Designing a minibinder against a Bdellovibrio KH domain-containing protein

An asparagine stands out at this site, a polar side chain beside a helical surface rich in leucine, isoleucine and alanine. The target is a KH domain-containing protein from Bdellovibrio, and the binder has 87 residues. Every structure and every change in binding here is a computer prediction, with nothing measured.

Target sequence: MNDSAIPVFKMRPLPTATSDSSREEIRSLLHTIAQNLCNDHNNIQVSYTEGDKTTVYRIEVPTDLRGRLIGANGKTINALRVLLAAVAGTHGFRAVIDLVL

Starting binder: DEDEEKKEKLKEFKLILKGLKLIRFLIIKRAIEEGKIGDKSFKNFEEKMKKVKEFLKKNMKANGISEEEIKKLEEEVEEEAEKELEE

Predicted complex (target, then binder):
């Protein structure tokens, strides 16, 4: 078995912000996205709760605007969930969306 | 074998880029429909998306992904996002 063929690159990740900074940056991103999807700048709130391995982002949306965020057959919210999970993963944590009633 | 980890990273970055493209498309579509392309909220969104994309490109390069590979990923994402938006 040859183990010499793989060069060891110590790739520096980009400076990982503190976990609080990364989570806040993602919260701000979600807030901006939700505001633009719903066309509402005053009644949408995003908060998060850190768990051991998972951060839960809660999006509070007025009932009559929820359909804009969810989209037909859930396509819009699913795209947002995929984006959030992937971005959080590059920062080393798992993130999920909870759409608060 | 030696590139297996890089292939997994390429898949992850592709998913992120696709998510960004889909969300951006939906927001642009609604901004056009509602006449809000010039609004501060839309401009703020566009600025955030630009920063996220710049961050992702730096992260990809730090992970050994070349500029040419990034362009290929963007082309693949464009094609795949168009298919998903037909629904």
């Amino acid at each position: 078995m040859n183990d010499s063929a793989i060069p060891v690159f110590k790739m520096r990740p980009l400076p990982t912000a503190t976990s609080d900074s990364s989570r806040e940056e993602i919260r701000s991103l979600l807030h901006t996205i939700a505001q633009n999807l719903c066309n509402d700048h005053n009644n949408i709130q995003v908060s998060y709760t850190e768990g051991d391995k998972t951060t839960v982002y809660r999006i509070e949306v007025p009932t009559d605007l929820r359909g804009r965020l969810i989209g037909a057959n859930g396509k819009t919210i699913n795209a947002l969930r995929v984006l959030l999970a992937a971005v959080a993963g590059t920062h080393g944590f798992r993130a999920v969306i909870d759409l608060v009633l | 074998d030696e590139d297996e980890e890089k292939k997994e990273k390429l898949k992850e970055f592709k998913l992120i880029l696709k998510g960004l493209k889909l969300i951006r498309f939906l927001i642009i579509k609604r901004a056009i429909e509602e006449g809000k392309i010039g609004d501060k909220s839309f401009k703020n969104f566009e600025e955030k998306m630009k920063k996220v994309k710049e961050f992702l490109k730096k992260n990809m390069k730090a992970n050994g992904i070349s500029e040419e590979e990034i362009k290929k990923l963007e082309e693949e994402v464009e094609e795949e996002a168009e298919k998903e938006l037909e629904e």

Each round changes the binder and compares it with the current lead, initially the starting design.

Round 1. Alanine in place of Ser41, in the binder's second helix, scores level with the current lead. The serine hydrogen-bonds to target His41 and rests against it. Alanine loses this but keeps the backbone hydrogen bond to target Asn36, so the hydroxyl seems dispensable. Serine stays.

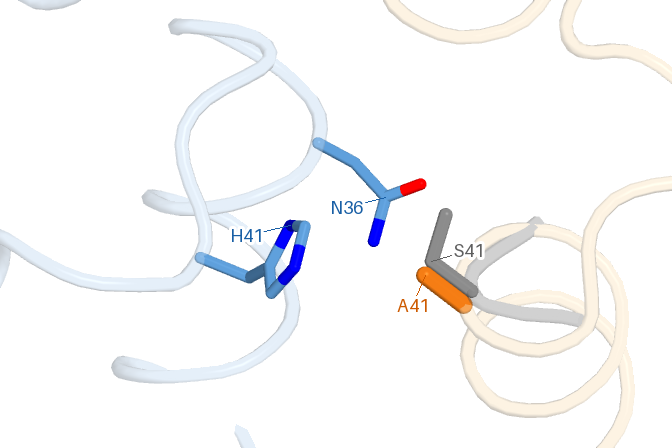
Alanine in place of Ser41 near target Asn36 and His41, with the old side chain gray, the new one orange and target residues blue. These views use one predicted model apiece and draw its polar contacts as dashes; a bond that most other predictions lack is treated as absent in the text.

Round 2. With aspartate in place of Glu87, at the binder's tail, predicted binding is essentially unchanged. Glutamate forms a salt bridge with target Lys75, while the shorter aspartate holds no lasting contact. A bridge on a chain end may be too mobile to contribute much. The swap is dropped.

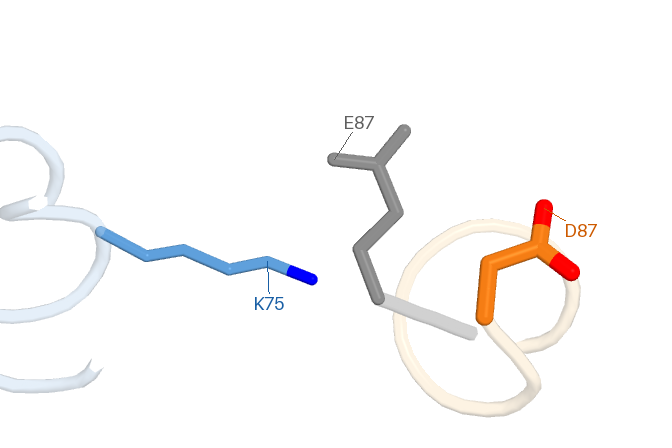
Aspartate in place of Glu87, with target Lys75.

Round 3. Tyrosine in place of Glu87 also scores about the same and is set aside. The bridge to target Lys75 disappears again, and the ring finds no stable partner, further suggesting that this charge matters little.

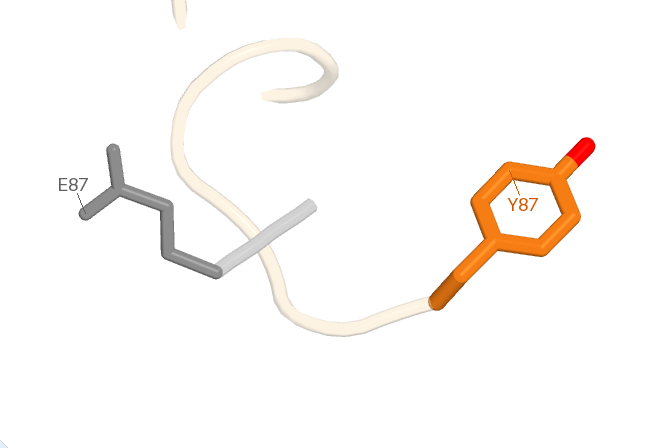
Tyrosine in place of Glu87, with the old binder overlaid on the new pose and no target residue near enough to draw.

Round 4. Lysine in place of Asn59, in the second helix, is computed to be neutral. Asparagine only grazes target Leu14 and Thr90, whereas lysine lies against Thr90 and hydrogen-bonds to its backbone. Binder Lys58 loses touch with target Leu14, possibly offsetting the gain. Asparagine stays.

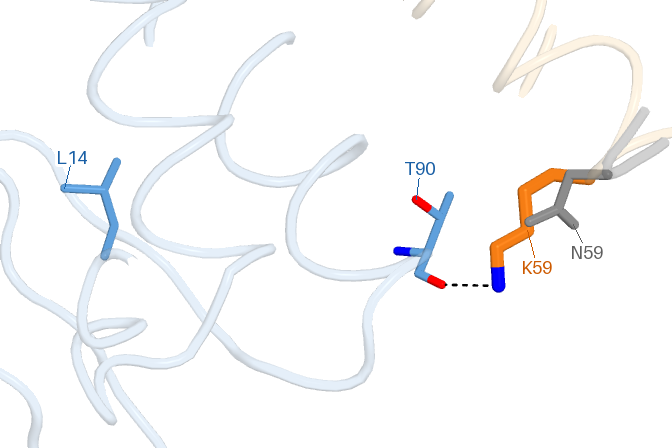
Lysine in place of Asn59, beside target Leu14 and Thr90.

Round 5. Arginine in place of Lys36, in the loop after the binder's first helix, outperforms the current lead in silico. Lysine contacts and hydrogen-bonds to target Asn39. Arginine does the same and adds hydrogen bonds to the side chain and backbone of target Asn36, while binder Asn63 picks up target Met11. The broad guanidinium group, rich in donors, plausibly spans the asparagines better than a single amine. This design becomes the current lead.

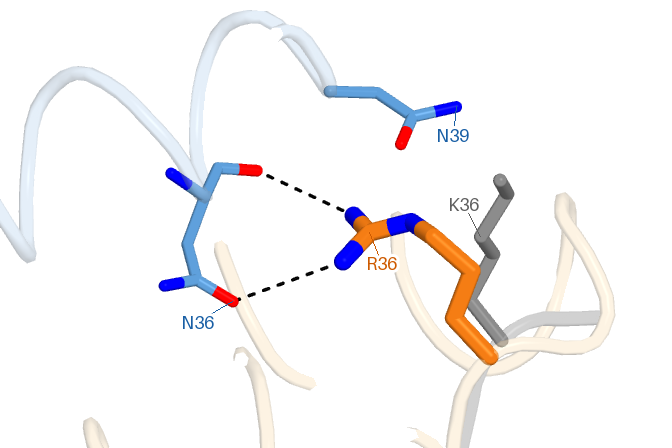
Arginine in place of Lys36, with target Asn36 and Asn39.

Round 6. Leucine in place of Phe55, in the second helix, is predicted to bind more tightly. Phenylalanine sits against target Leu14 and His91; leucine keeps His91 and trades Leu14 for Thr90. Elsewhere, binder Leu22 gains target Lys75 and Ala79, and binder Met49 gains target Ile33, though binder Ser41 and Phe45 lose their packing with target His41 and Thr32, respectively. The smaller side chain may let the helices settle more snugly. The swap is kept.

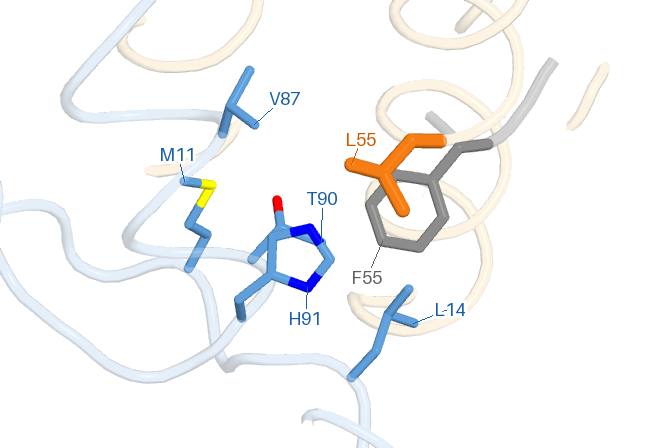
Leucine in place of Phe55, among target Leu14, Thr90 and His91.

Round 7. Leucine in place of Arg30, in the first helix, makes no appreciable computed difference. Arginine leans on target Arg68 and hydrogen-bonds to the backbone there and at target Leu37. Leucine simply nestles against Leu37, so nonpolar contact apparently substitutes for those bonds. The current lead is unchanged.

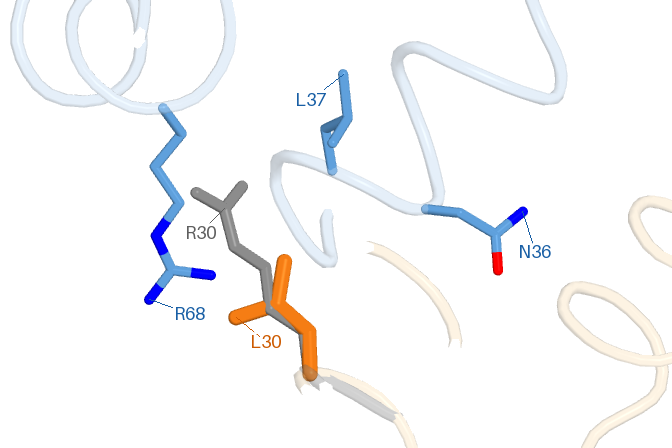
Leucine in place of Arg30, near target Asn36, Leu37 and Arg68.

Round 8. Tyrosine in place of Glu8, early in the first helix, scores on a par with the current lead. Glutamate only brushes target Lys10, and tyrosine makes no persistent contact, as might be expected at the fringe of an interface. Glutamate stays.

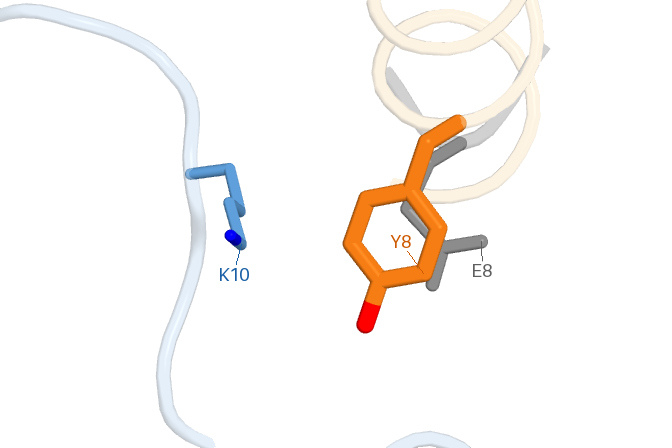
Tyrosine in place of Glu8, with target Lys10.

Round 9. Aspartate in place of Glu12, a turn further along, leaves predicted binding about where it is. Glutamate lies along target Phe9 and Lys10 and hydrogen-bonds to the backbone of target Lys10 and Met11. Aspartate retains the Phe9 contact and the Lys10 bond, which seem sufficient. It is not adopted.

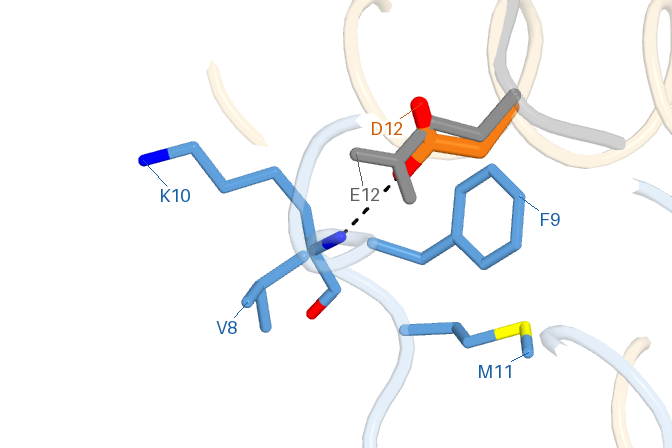
Aspartate in place of Glu12, against target Phe9, Lys10 and Met11.

Round 10. Leucine goes in place of Lys9, Arg30 and Glu84, and glutamine in place of Glu87; together they score above the current lead. Binder Lys9 touches target Lys10 and Met11 but sits near the like charge of target Arg12. Leucine keeps Met11 and removes that possible repulsion. Binder Leu30 again exchanges hydrogen bonds for contact with target Leu37.

In the third helix, binder Leu84 only skims target Lys75, losing the backbone hydrogen bond that Glu84 makes. Position 87 has no lasting contact before or after, and binder Leu56 gains target Ala86. Charge relief is a plausible explanation, but only the Arg30 swap has been tried alone, with neutral results, so no single change earns the credit. All four carry forward.

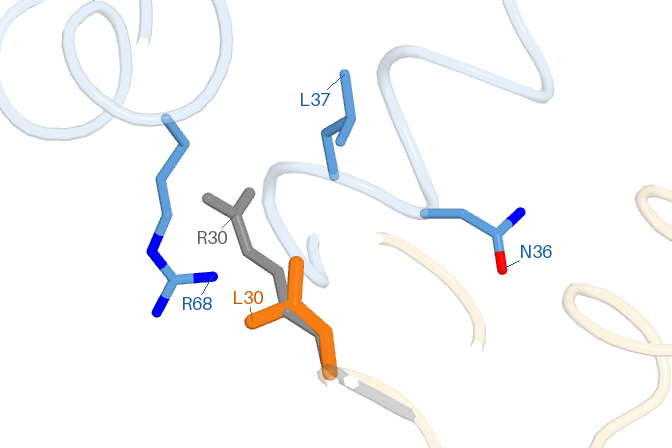
Leucine in place of Arg30, with target Asn36, Leu37 and Arg68.

Round 11. Leucine in place of Ile23, in the middle of the first helix, is neutral in silico. Both isomers fit against target Ala79, Leu80 and Leu83, suggesting that this nonpolar patch accepts either branching pattern. Isoleucine stays.

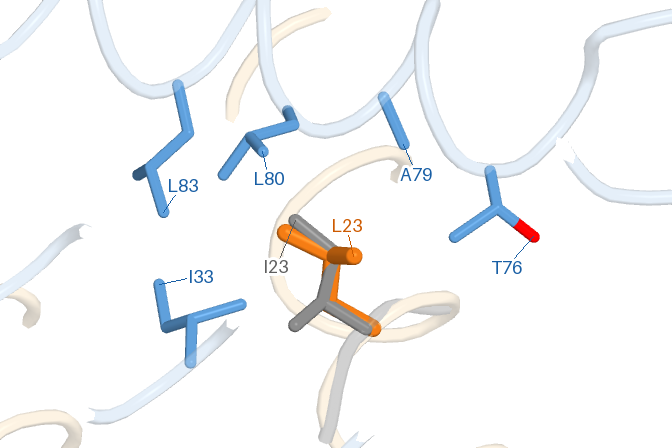
Leucine in place of Ile23, facing target Ala79, Leu80 and Leu83.

Round 12. Valine in place of Ala62, late in the second helix, brings no clear predicted change. Alanine hardly reaches target Leu14, while valine meets target Pro15 and makes a backbone hydrogen bond to target Arg12. However, binder Asn59 loses its contact with target Leu14 and its bond to target Thr90, perhaps cancelling the benefit. Alanine stays.

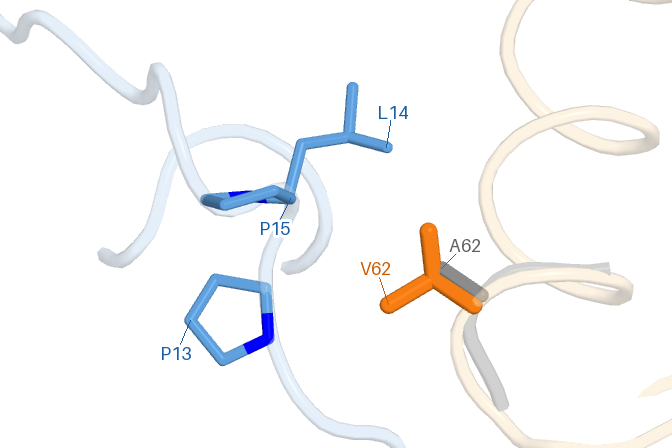
Valine in place of Ala62, near target Pro13, Leu14 and Pro15.

Round 13. Alanine in place of Ser41, now on the updated lead, again scores about even. Here serine bonds to target Asn36 through both side chain and backbone. Alanine preserves the backbone bond, and the hydroxyl once more looks optional. The swap is not kept.

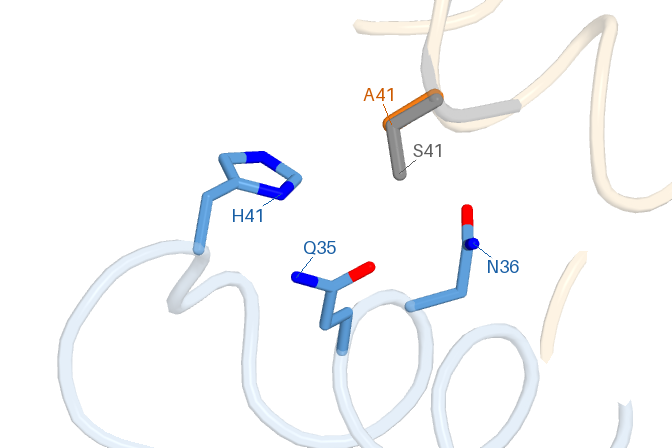
Alanine in place of Ser41, beside target Gln35, Asn36 and His41.

Round 14. Methionine in place of Leu20, alanine in place of Leu30, leucine in place of Arg36 and glutamine in place of Met49 together underperform in silico. Binder Met20 still meets target Leu83, but binder Ala30 scarcely reaches target Leu37. Binder Leu36 cannot make arginine's hydrogen bonds to target Asn36 and Asn39, and the polar Gln49 gives up methionine's contact with target Ile33.

Binder Ile23, Leu26 and Ile27 also lose target Leu83, Leu37 and Ile33, respectively. New contacts from binder Glu34 and Lys48 apparently cannot compensate. Both polar and nonpolar losses could be responsible, and the set is discarded.

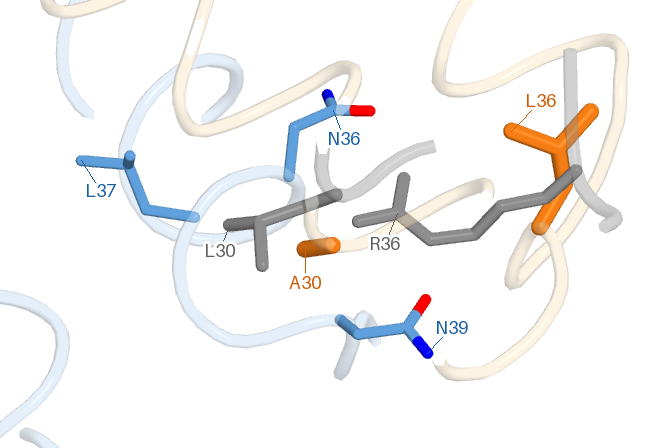
Leucine in place of Arg36 and alanine in place of Leu30, with target Asn36, Leu37 and Asn39.

Round 15. Isoleucine in place of Leu30 roughly matches the current lead's score. It keeps target Leu37 and adds target Asn39, and binder Leu9 and Phe45 gain contacts too. Meanwhile, binder Glu34 loses its salt bridge to target Arg68, and binder Arg36 its bonds to target Asn36. These changes may balance, which cautions against treating those bonds as essential. Leucine stays.

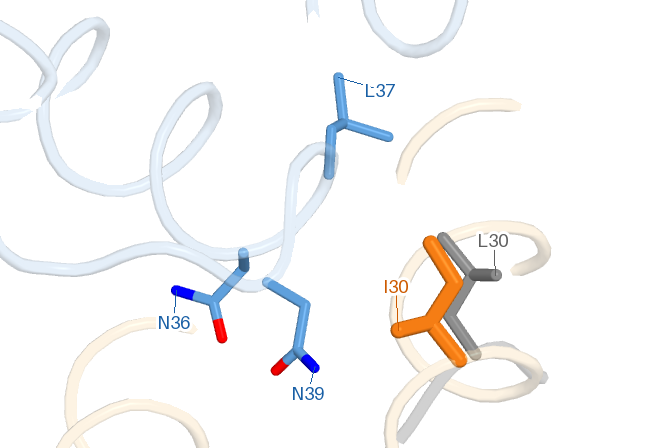
Isoleucine in place of Leu30, near target Asn36, Leu37 and Asn39.

Round 16. Serine in place of Asn59 is computed to be neither favorable nor unfavorable. By now, asparagine touches target Leu14 and hydrogen-bonds to target Thr90 and the backbone of target Arg12. Serine only grazes them, and binder Leu55 and Leu56 lose target His91 and Ala86, respectively. The contacts don't explain why this costs so little. Asparagine stays.

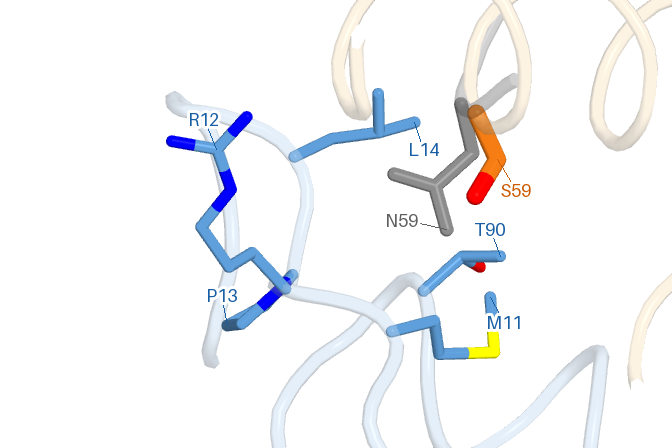
Serine in place of Asn59, among target Arg12, Leu14 and Thr90.

Round 17. With threonine in place of Ile16, glutamine in place of Glu34, asparagine in place of Phe45 and threonine in place of Lys48, the design is predicted to bind more weakly. Binder Thr16 keeps target Ala86 but exchanges Phe9 for Leu83. Binder Gln34 hydrogen-bonds to target Asn39 but lacks the salt bridge to target Arg68. Binder Asn45 keeps target Asn36 while trading Ile33 for Thr32, and binder Thr48 reaches target Ile33 but loses the hydrogen bond to target Ser28.

Despite some gains elsewhere, binder Ile23, Ile27 and Leu30 lose target Leu83, Ile33 and Leu37, respectively. Poorer nonpolar packing is a likely cause, though no swap can be singled out. None is kept.

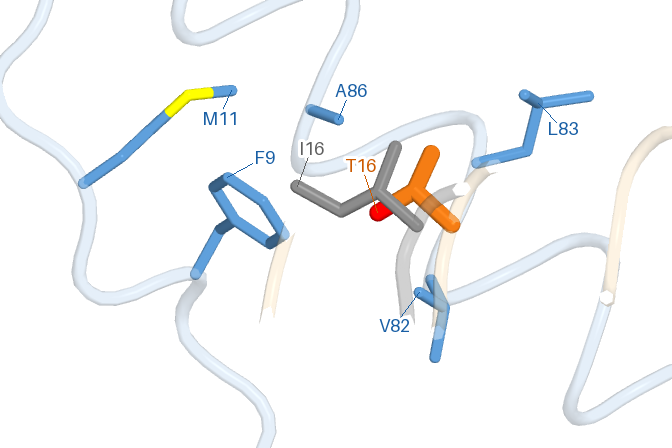
Threonine in place of Ile16, near target Phe9, Leu83 and Ala86.

The best design is the one from round 10, with arginine at 36, glutamine at 87 and leucine at 9, 30, 55 and 84. It scores far above the starting binder, and its interface is predicted with confidence.

Final binder: DEDEEKKELLKEFKLILKGLKLIRFLIIKLAIEEGRIGDKSFKNFEEKMKKVKELLKKNMKANGISEEEIKKLEEEVEEEAEKLLEQ

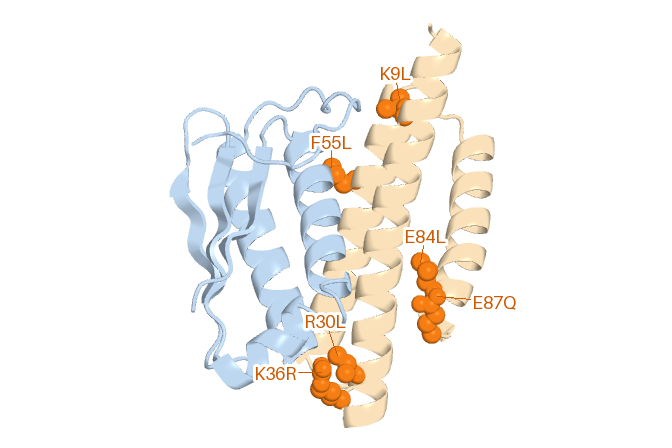
The final complex, with the target pale blue, the binder pale orange and side chains that differ from the start as orange spheres.

So what does this target want? The predictions favor a continuous nonpolar face, with binder Ile16, Leu20, Ile23, Leu26, Ile27, Leu30, Phe45 and Met49 covering target Ile33, Leu37, Ala79, Leu80, Leu83 and Ala86. Leucine also serves at binder position 23, and isoleucine or arginine at 30. At the edges, they favor arginine over lysine at binder position 36, facing the target's asparagines, and leucine over phenylalanine at 55, facing target Thr90 and His91. An uncharged residue at binder position 9, near target Arg12, may also help.

Binder positions 8, 12, 41, 59, 62 and 87 tolerate the swaps tried without predicted gain, so an extra contact there is no promise of improvement. The predictions argue against making several nonpolar contact residues smaller or more polar while also stripping the charged side chains around them.